The target is PurS from Verrucomicrobiota, a subunit of the purine biosynthesis enzyme phosphoribosylformylglycinamidine synthase.

Target sequence: MKAKVIVLPKQSVLDPQGVAVRDAIHHHGLPAVKAARVGKFIELELDGSQTEAQLHEVCRDLLSNPVIEDYKLVVEG

The binder is an antibody Fv with the starting sequence: VH: QVQLLESGAELARPGASVKLSCKASGYDFARYFTQWVRQRPGQGLEWIGAILPFQDIIRYSQKFKGKATLTADTSSSTASMQLSSLASEDSAVYYCARESKGLDYWGQGTSVTVSS VL: DIQMTQSPSSLSASLGGKVTITCKANQDIYNHLAWYQHKPGKGPRLLIYYASSLHSGISSRFSGSGSGRDYSFSISNLEPEDAATYYCLQTRNLPYTFGGGTKLEIK

The predicted pose of the binder on its target:
Amino acid sequence: MKAKVIVLPKQSVLDPQGVAVRDAIHHHGLPAVKAARVGKFIELELDGSQTEAQLHEVCRDLLSNPVIEDYKLVVEG
Amino acid sequence: QVQLLESGAELARPGASVKLSCKASGYDFARYFTQWVRQRPGQGLEWIGAILPFQDIIRYSQKFKGKATLTADTSSSTASMQLSSLASEDSAVYYCARESKGLDYWGQGTSVTVSS
Amino acid sequence: DIQMTQSPSSLSASLGGKVTITCKANQDIYNHLAWYQHKPGKGPRLLIYYASSLHSGISSRFSGSGSGRDYSFSISNLEPEDAATYYCLQTRNLPYTFGGGTKLEIK
């Protein structure tokens, strides 16, 4: 049983890595790409004792900074 | 300071619908589950469902699917529950609560009375 | 669904005394159990979460213990304000389910 957590900078927050990636994509030949954002992908291996509410607590309080980041949690059985 | 303010008492006729609101303050409303619980007269507490606005997650007790509809408005930090096709057994006090470690903050409750 | 059997349904106790309330689940709930106090006209109040952890601002006169299927809640040095109905809640599985409640009277 696995949980997948995607953590990205908020749209309103400067993302220098995203700007650099976008510029590299332009130089590779795709100048119409408007933006890129770079974040974290965290995969958790679960033994089934965890609850949905606990996983959201960890994402909210530990794995992301809610001032500058957003998270997405997907639990796969 | 974390607070949940619930809407006022409702008096409804059988077959009608009511919409209960729960306005949150003092915390990042969208990132916490808001839980809904009811208590019918002379009975214990009963879980209805939950909503996590940030990820558009909604969970219902099977008993309340088709009866309760949960929504949230993050711009006003308000969770809402619509109760449809009201019957006398829907008369109860309805609570909203934030879930963190436990259901740590609760509203005062909204009384719904369904009478013919 | 997980069924929670709470005992006793009511009890009466003297000021300064101690009471113990139990909840039994019909399957293991891995300490995903909380205890709430409910007084008429007010919303429930969280006392204990994760079976034994005291919620912030709650008196240490309240305590919880247990594991697996069997959980206990105690109030020591009873005060008049402890007169209320007490509920356990399991959050291991959806739907969340409460125990039937225990009405505590202080004589």
């Amino acid at each position: 049983m696995k949980a997948k957590v995607i953590v990205l900078p908020k749209q309103s927050v400067l993302d220098p890595q995203g700007v650099a990636v976008r510029d590299a994509i332009h130089h590779h030949g795709l100048p119409a790409v408007k933006a890129a954002r770079v974040g974290k992908f965290i995969e958790l291996e679960l033994d089934g004792s965890q609850t949905e509410a606990q996983l959201h607590e960890v994402c909210r309080d530990l794995l992301s900074n809610p001032v500058i980041e957003d998270y997405k949690l997907v639990v796969e059985g | 300071q974390v607070q949940l303010l619930e809407s006022g008492a409702e008096l409804a006729r059988p077959g009608a619908s009511v919409k209960l609101s729960c306005k949150a303050s003092g915390y990042d409303f969208a990132r916490y589950f808001t839980q809904w619980v009811r208590q019918r007269p002379g009975q214990g507490l009963e879980w209805i469902g939950a909503i996590l606005p940030f990820q558009d997650i909604i969970r219902y007790s099977q008993k309340f699917k088709g009866k309760a509809t949960l929504t949230a408005d993050t711009s006003s930090s308000t969770a809402s529950m619509q109760l449809s096709s009201l019957a006398s057994e829907d008369s109860a006090v309805y609570y909203c609560a934030r879930e963190s470690k436990g259901l740590d903050y609760w509203g005062q409750g909204t009384s719904v009375t369904v009478s013919s | 669904d997980i069924q929670m059997t709470q005992s006793p349904s009511s009890l009466s106790a003297s000021l300064g005394g101690k009471v113990t309330i139990t909840c039994k689940a019909n399957q293991d709930i891995y300490n995903h159990l909380a205890w709430y106090q409910h007084k008429p006209g007010k919303g429930p109040r969280l006392l204990i979460y994760y079976a034994s952890s005291l919620h912030s601002g709650i008196s240490s006169r309240f305590s919880g213990s247990g594991s697996g299927r069997d959980y206990s809640f105690s109030i020591s040095n009873l005060e008049p304000e402890d007169a209320a109905t007490y509920y356990c809640l399991q959050t291991r599985n959806l739907p969340y389910t409460f125990g039937g409640g225990t009405k505590l009277e202080i004589k």

The site on PurS runs from a loop at Gly48 to Thr51, along a helix bearing Glu52, Ala53, Gln54, His56, Glu57, Arg60 and Asp61, to a strand spanning Glu69 to Leu73. Lys10 and Pro66 lie in nearby loops. Antibody residues are labelled heavy or light and numbered sequentially along each chain, while unlabelled residues belong to the target.

All structures here are generated by a model, and the effects on binding are predicted from them, not measured. Each mutant is made from and compared with the reference, meaning the best design so far, which is initially the starting Fv.

The first mutant combines light T91V and light R92E in CDR-L3. Light Thr91 grazes Thr51, while light Arg92 hydrogen bonds to the Gly48 backbone and rests against Ser49. Predicted binding is reduced. The mutant cannot be placed reliably on the target, so its contacts are unknown. Glutamate cannot donate the hydrogen bond that arginine does, which may matter, but the two substitutions cannot be separated.

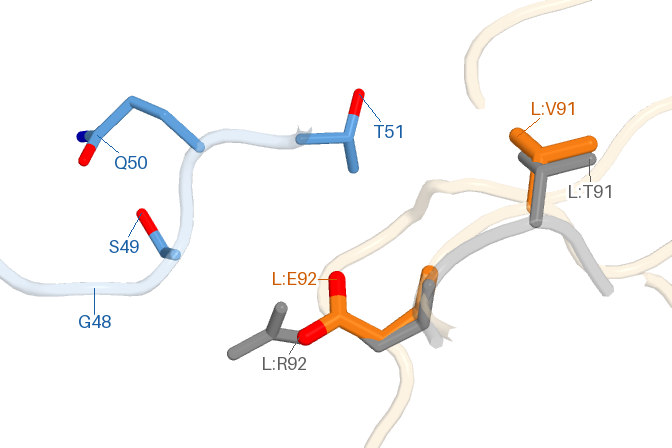
Light R92E and T91V are shown near Gly48, Ser49, Gln50 and Thr51, with old side chains gray, new ones orange and target residues blue. Throughout, dashed lines are the polar contacts of just the one model drawn; some don't hold up in repeat predictions, and the text doesn't count them.

Heavy L52I alters a CDR-H2 leucine that lies against His56. This mutant underperforms in silico. Here too the model settles on no trustworthy arrangement, so any structural explanation would be a guess.

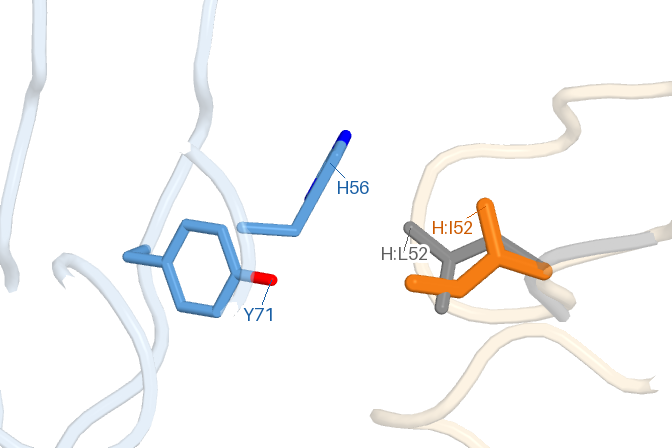
Heavy L52I is shown with His56 and Tyr71.

In CDR-L1, light H32S replaces a histidine that hydrogen bonds to the Ser49 backbone and touches Thr51 and Gln54. Predicted binding is essentially unchanged, and the reference stays. The serine hydrogen bonds to Gln54 instead, and light Tyr30 comes to lie against Ser49. These new contacts may offset the lost ones.

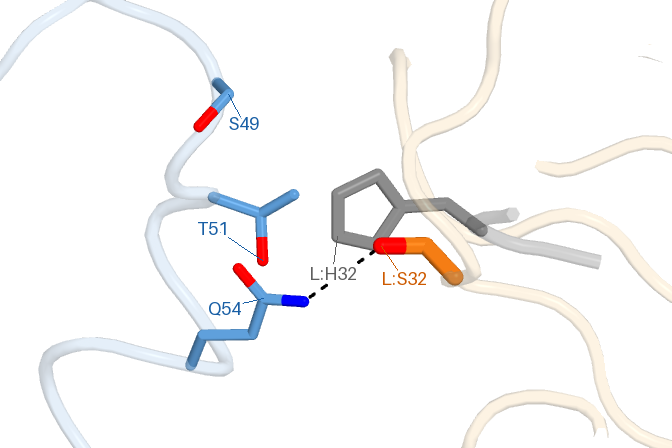
Light H32S is shown with Ser49, Thr51 and Gln54.

Light R92K keeps the positive charge on the residue that meets the Gly48 backbone and Ser49. The mutant is expected to be a stronger binder and becomes the reference. Lysine preserves both interactions. Nearby, light Tyr30 gains contact with Ser49, while light His32 loses Gln54 and heavy Gln55 loses its packing on Leu73. The slimmer tip of lysine may suit this loop, although the contacts do not clearly explain the gain.

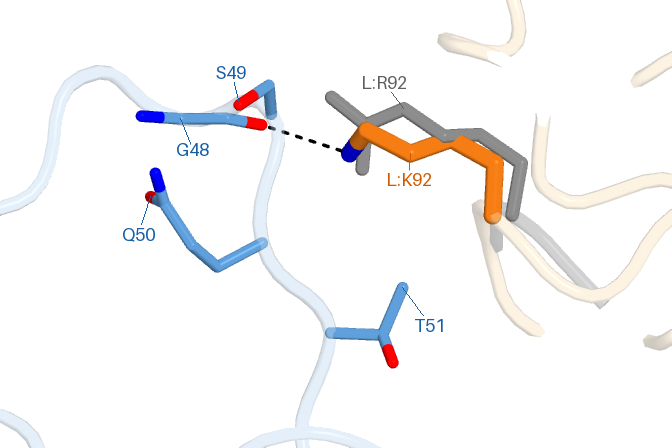
Light R92K is shown beside Gly48, Ser49, Gln50 and Thr51.

Heavy F54Q and heavy Q55D change adjacent CDR-H2 residues. Heavy Phe54 lies against Asp70 and Tyr71, and heavy Gln55 touches His56 and Lys72 and hydrogen bonds to the Leu73 backbone. The pair is computed to be unfavorable. Heavy Gln54 still meets Tyr71, but heavy Asp55 only brushes His56. Aspartate is shorter than glutamine and lacks its amide donor, which could explain the lost link to the strand, though this mutant alone cannot assign the cost.

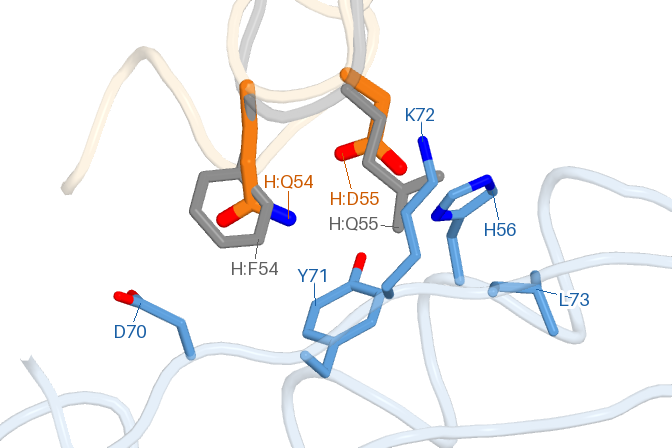
Heavy Q55D and F54Q are shown with His56, Asp70, Tyr71, Lys72 and Leu73.

Heavy R31A is paired with light T91R. Heavy Arg31, in CDR-H1, forms a salt bridge with Asp70, touches Arg60 and Pro66, and hydrogen bonds to Arg60 through its backbone, though it sits near the like charge of Lys10. Light Thr91 hardly reaches Thr51. A weaker binder is expected. Heavy Ala31 retains only the packing on Arg60, and light Arg91 merely skims Thr51 and Ala53. Heavy Phe33 also loses Glu52 and Ala53, and heavy Gln55 shifts from Lys72 to Tyr71. Losing the salt bridge is a plausible cause, but the bulky new arginine could contribute.

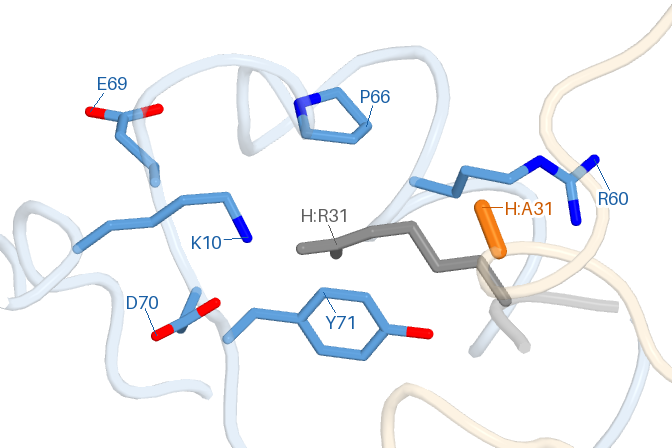
Heavy R31A is shown with Lys10, Arg60, Pro66, Glu69, Asp70 and Tyr71.

Heavy K101R exchanges one basic residue for another in CDR-H3, where the lysine rests against Glu57. The change is computed to be about neutral and is not kept. Arginine holds that contact and adds a salt bridge to Glu57, while heavy Gln55 gains a hydrogen bond to the Tyr71 backbone. Exposed ion pairs often yield little because both partners must shed water, which may apply here.

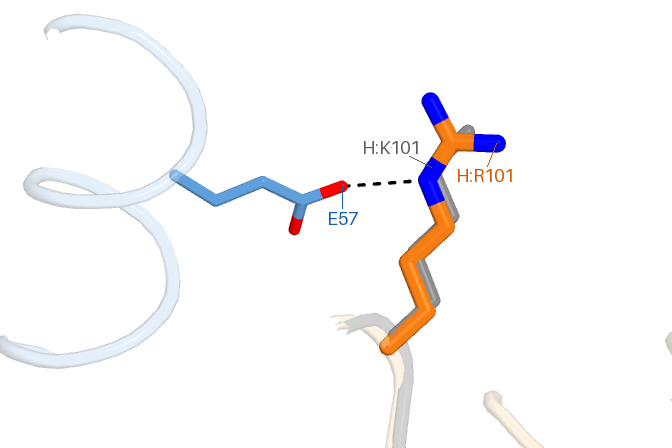
Heavy K101R is shown with Glu57.

Heavy E99M and heavy K101L swap two charged CDR-H3 residues for hydrophobic ones. Heavy Glu99 is only just in contact with Ala53, and heavy Lys101 lies against Glu57. Predicted binding is greatly reduced. Methionine packs against Ala53 and leucine against Glu57, but heavy Phe33 loses Ala53 and heavy Gln55 loses His56. Covering a carboxylate with a nonpolar group is probably costly, and removing heavy Glu99 might disturb the loop. Neither substitution is tested alone.

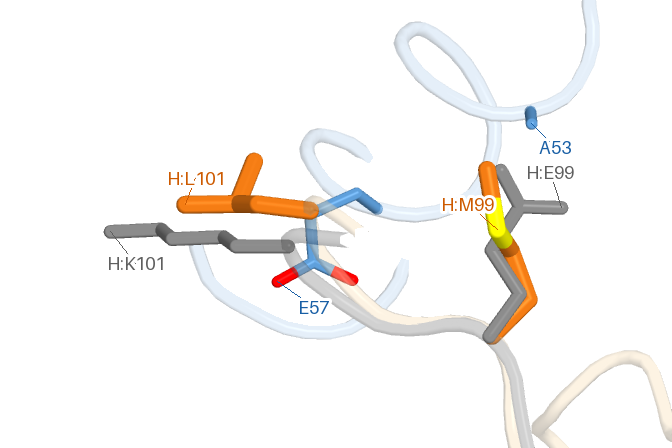
Heavy K101L and E99M are shown with Ala53 and Glu57.

Heavy Y32I replaces the CDR-H1 tyrosine that lies against Arg60. The result is computed to be unfavorable. Isoleucine still touches Arg60, while heavy Gln55 loses His56. An aromatic face can interact with an arginine's charged group in a way that an aliphatic side chain cannot, so the contact may survive in poorer form.

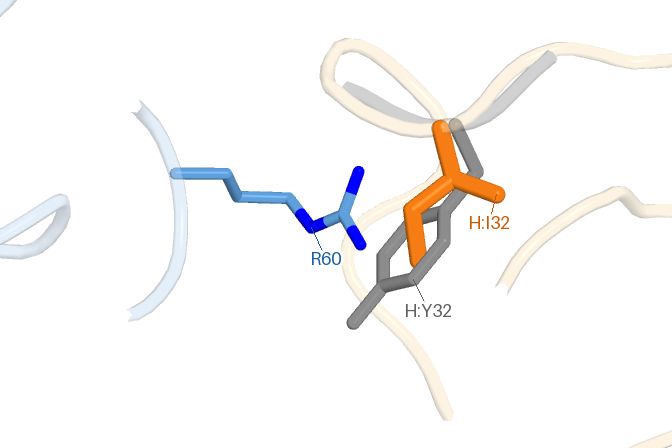
Heavy Y32I is shown with Arg60.

Heavy L52I returns, now with light Lys92 present, again changing the leucine that meets His56. It underperforms the reference in silico. This time the model shows the isoleucine against His56, with heavy Gln55 no longer touching that histidine. Branching closer to the backbone may disturb how CDR-H2 sits, which would fit both tests.

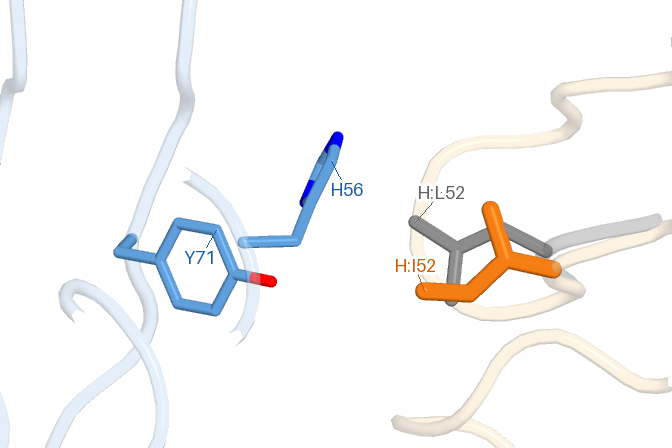
Heavy L52I is drawn beside His56 and Tyr71.

Heavy F54Q is now made alone, removing the ring that rests on Asp70 and Tyr71. Predicted binding is improved, and this mutant becomes the reference. The glutamine hydrogen bonds to the Tyr71 backbone. Its neighbor, heavy Gln55, gains packing and a hydrogen bond at Tyr71 and bonds to Lys72 through its own backbone, although heavy Arg31 loses its backbone bond to Arg60. An exposed strand offers polar groups that an amide can satisfy and a phenyl ring cannot, which probably explains the gain. The result also points to Q55D as the liability in the earlier pair.

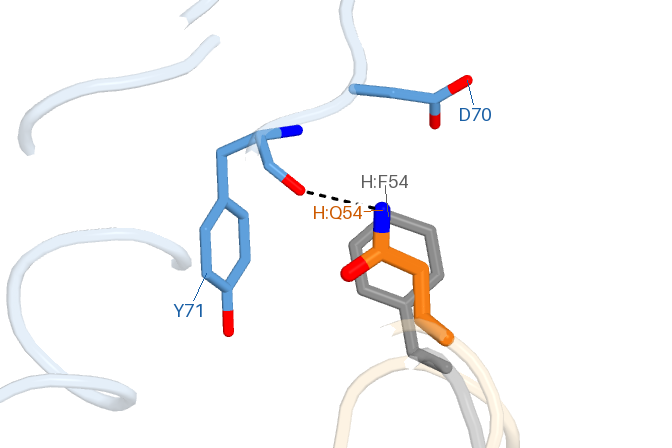
Heavy F54Q is shown with Asp70 and Tyr71.

Light H32Y puts a larger ring in place of the histidine, which here bonds to the Ser49 backbone and touches Thr51. The mutant is expected to be a weaker binder. Tyrosine keeps both interactions and adds packing and a hydrogen bond with Gln54, so the contacts do not account for the decline. Since serine is tolerated, extra bulk is one possibility.

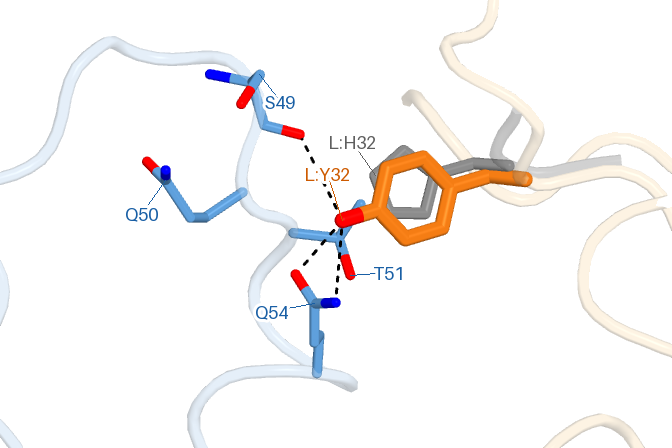
Light H32Y is shown with Ser49, Gln50, Thr51 and Gln54.

Heavy Y32E comes together with light Y50F in CDR-L2. Heavy Tyr32 lies against Arg60, and light Tyr50, which hydrogen bonds to Glu57 in the starting Fv, now just grazes Gln54. The combination underperforms in silico. Glutamate touches Arg60 without forming a salt bridge, phenylalanine still grazes Gln54, and heavy Arg31 regains its backbone bond to Arg60. As with Y32I, losing the aromatic face is a reasonable suspect, though the missing light-chain hydroxyl may matter too.

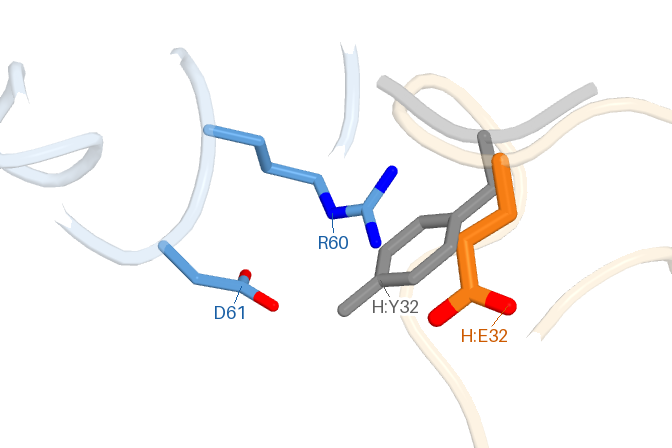
Heavy Y32E is shown with Arg60 and Asp61.

Light Y96I changes a CDR-L3 tyrosine that has only marginal contact with Ala53. Predicted binding is reduced. Isoleucine makes no consistent contact with the target, while heavy Glu99 now packs against Ala53. Such small differences explain little. This position commonly lies where the heavy and light domains meet, so the tyrosine may support the surrounding loops.

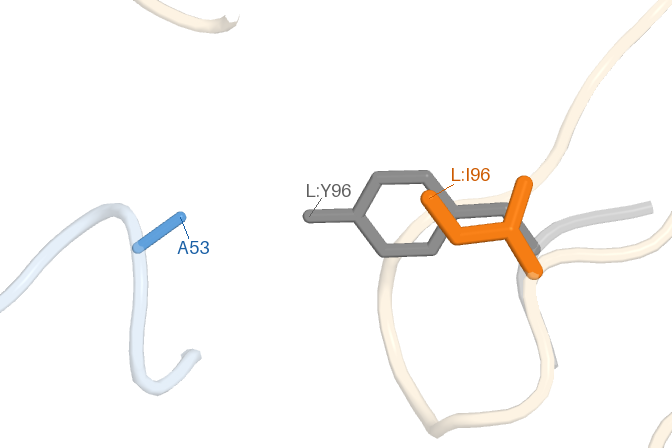
Light Y96I is shown with Ala53.

Light L94E introduces a charge at a CDR-L3 leucine that has no lasting contact with the target. Predicted binding is about the same, so the reference is retained. The glutamate sits near the like charge of Glu52, and heavy Phe33 loses its contact with that residue. Water may screen the repulsion at this peripheral position.

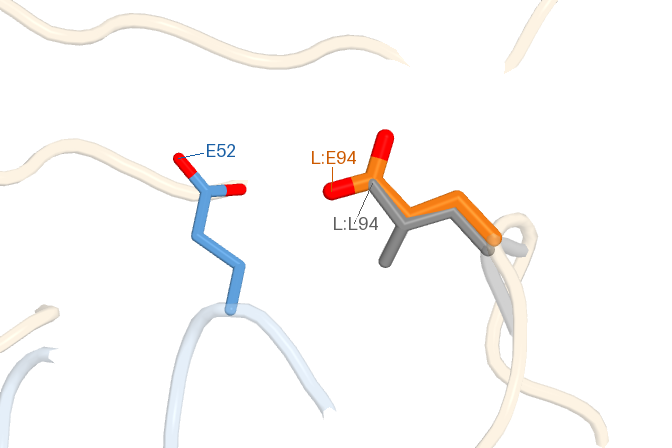
Light L94E is shown with Glu52.

Heavy S100D is then combined with light L94E. Heavy Ser100, in CDR-H3, lightly brushes Glu57 and Arg60, and light Leu94 has no regular partner. This mutant outperforms the reference in silico, and both substitutions are carried forward. The aspartate forms a salt bridge with Arg60 despite lying near Glu57 and Asp61. Heavy Lys101 trades its packing and salt bridge with Glu57 for a hydrogen bond from its backbone, and light Glu94 again sits near Glu52, which heavy Phe33 no longer touches. Because L94E alone is neutral, S100D and its pairing with Arg60 are the likely source of the gain.

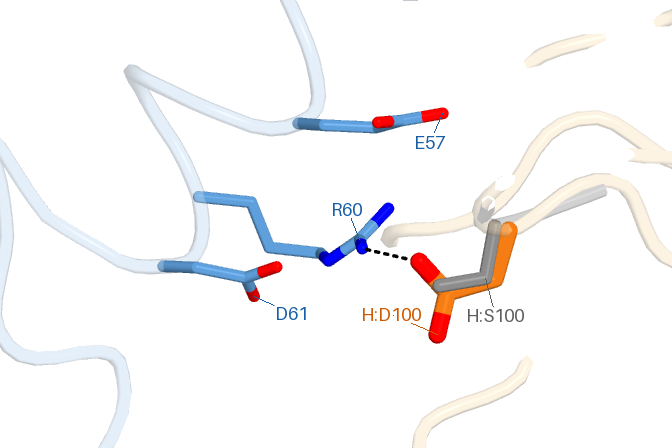
Heavy S100D is shown with Glu57, Arg60 and Asp61.

Heavy K101R is revisited in this setting, where the lysine bonds to Glu57 through its backbone. Predicted binding is effectively unchanged, and lysine stays. Arginine makes the same backbone bond, consistent with either basic residue serving here.

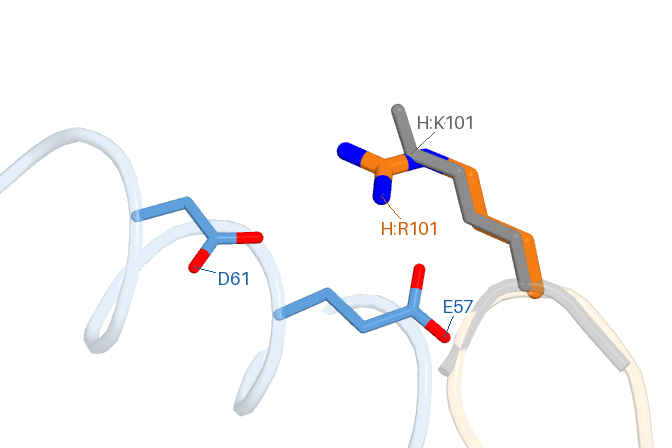
Heavy K101R is shown with Glu57 and Asp61.

Heavy Q54R replaces the glutamine that hydrogen bonds to the Tyr71 backbone. The mutant is expected to bind about as well as the reference and is not adopted. Arginine forms a salt bridge with Asp70 but approaches the positive Lys10, and heavy Gln55 loses its interactions with Lys72 and Leu73. The gains and losses appear to cancel.

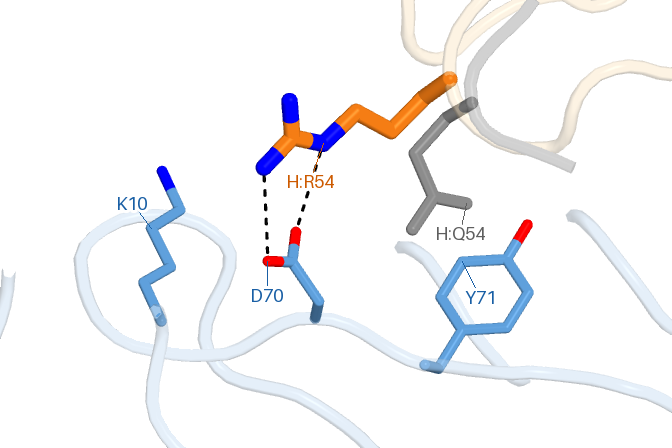
Heavy Q54R is shown with Lys10, Asp70 and Tyr71.

The best design overall carries heavy F54Q and S100D with light R92K and L94E. It is expected to be a much stronger binder than the starting Fv, although confidence in its modelled interface is only moderate.

Final sequence: VH: QVQLLESGAELARPGASVKLSCKASGYDFARYFTQWVRQRPGQGLEWIGAILPQQDIIRYSQKFKGKATLTADTSSSTASMQLSSLASEDSAVYYCAREDKGLDYWGQGTSVTVSS VL: DIQMTQSPSSLSASLGGKVTITCKANQDIYNHLAWYQHKPGKGPRLLIYYASSLHSGISSRFSGSGSGRDYSFSISNLEPEDAATYYCLQTKNEPYTFGGGTKLEIK

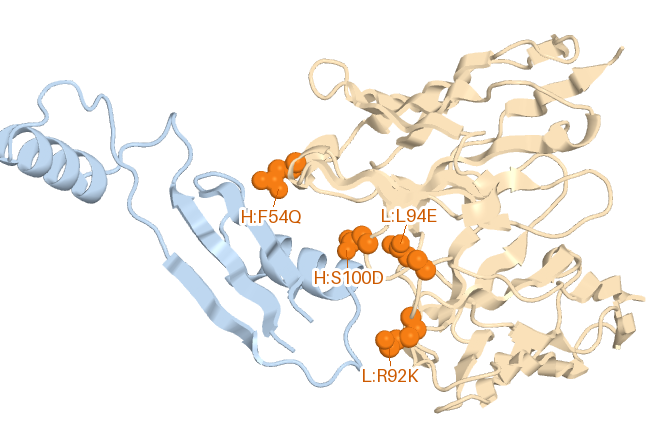
The final complex is shown with the target pale blue, the binder pale orange and the side chains that differ from the start as orange spheres.

Along the target's strand, the predictions favor polar side chains. Glutamines at heavy 54 and 55 reach the backbone of Tyr71 and Leu73, and arginine is an equal alternative at heavy 54. Along the helix, they favor tyrosine at heavy 32 and aspartate at heavy 100 for Arg60, leucine at heavy 52 for His56, and either basic residue at heavy 101 near Glu57. Heavy Arg31, paired with Asp70, looks worth keeping, though it is changed only in combination. Heavy Phe33 on His56 and heavy Arg59 on Glu52 also belong to the interface but are untested. At the loop around Gly48 and Ser49, the predictions favor lysine at light 92 and histidine or serine at light 32, while light 94 accepts leucine or glutamate.

They disfavor isoleucine at heavy 32, heavy 52 or light 96, tyrosine at light 32, aspartate at heavy 55 and, most strongly, hydrophobic replacements at heavy 99 and 101 together. Added contacts alone do not reliably improve predicted binding. The models of this largely polar site favor side chains that meet its exposed backbone and Arg60 without dislodging their neighbors.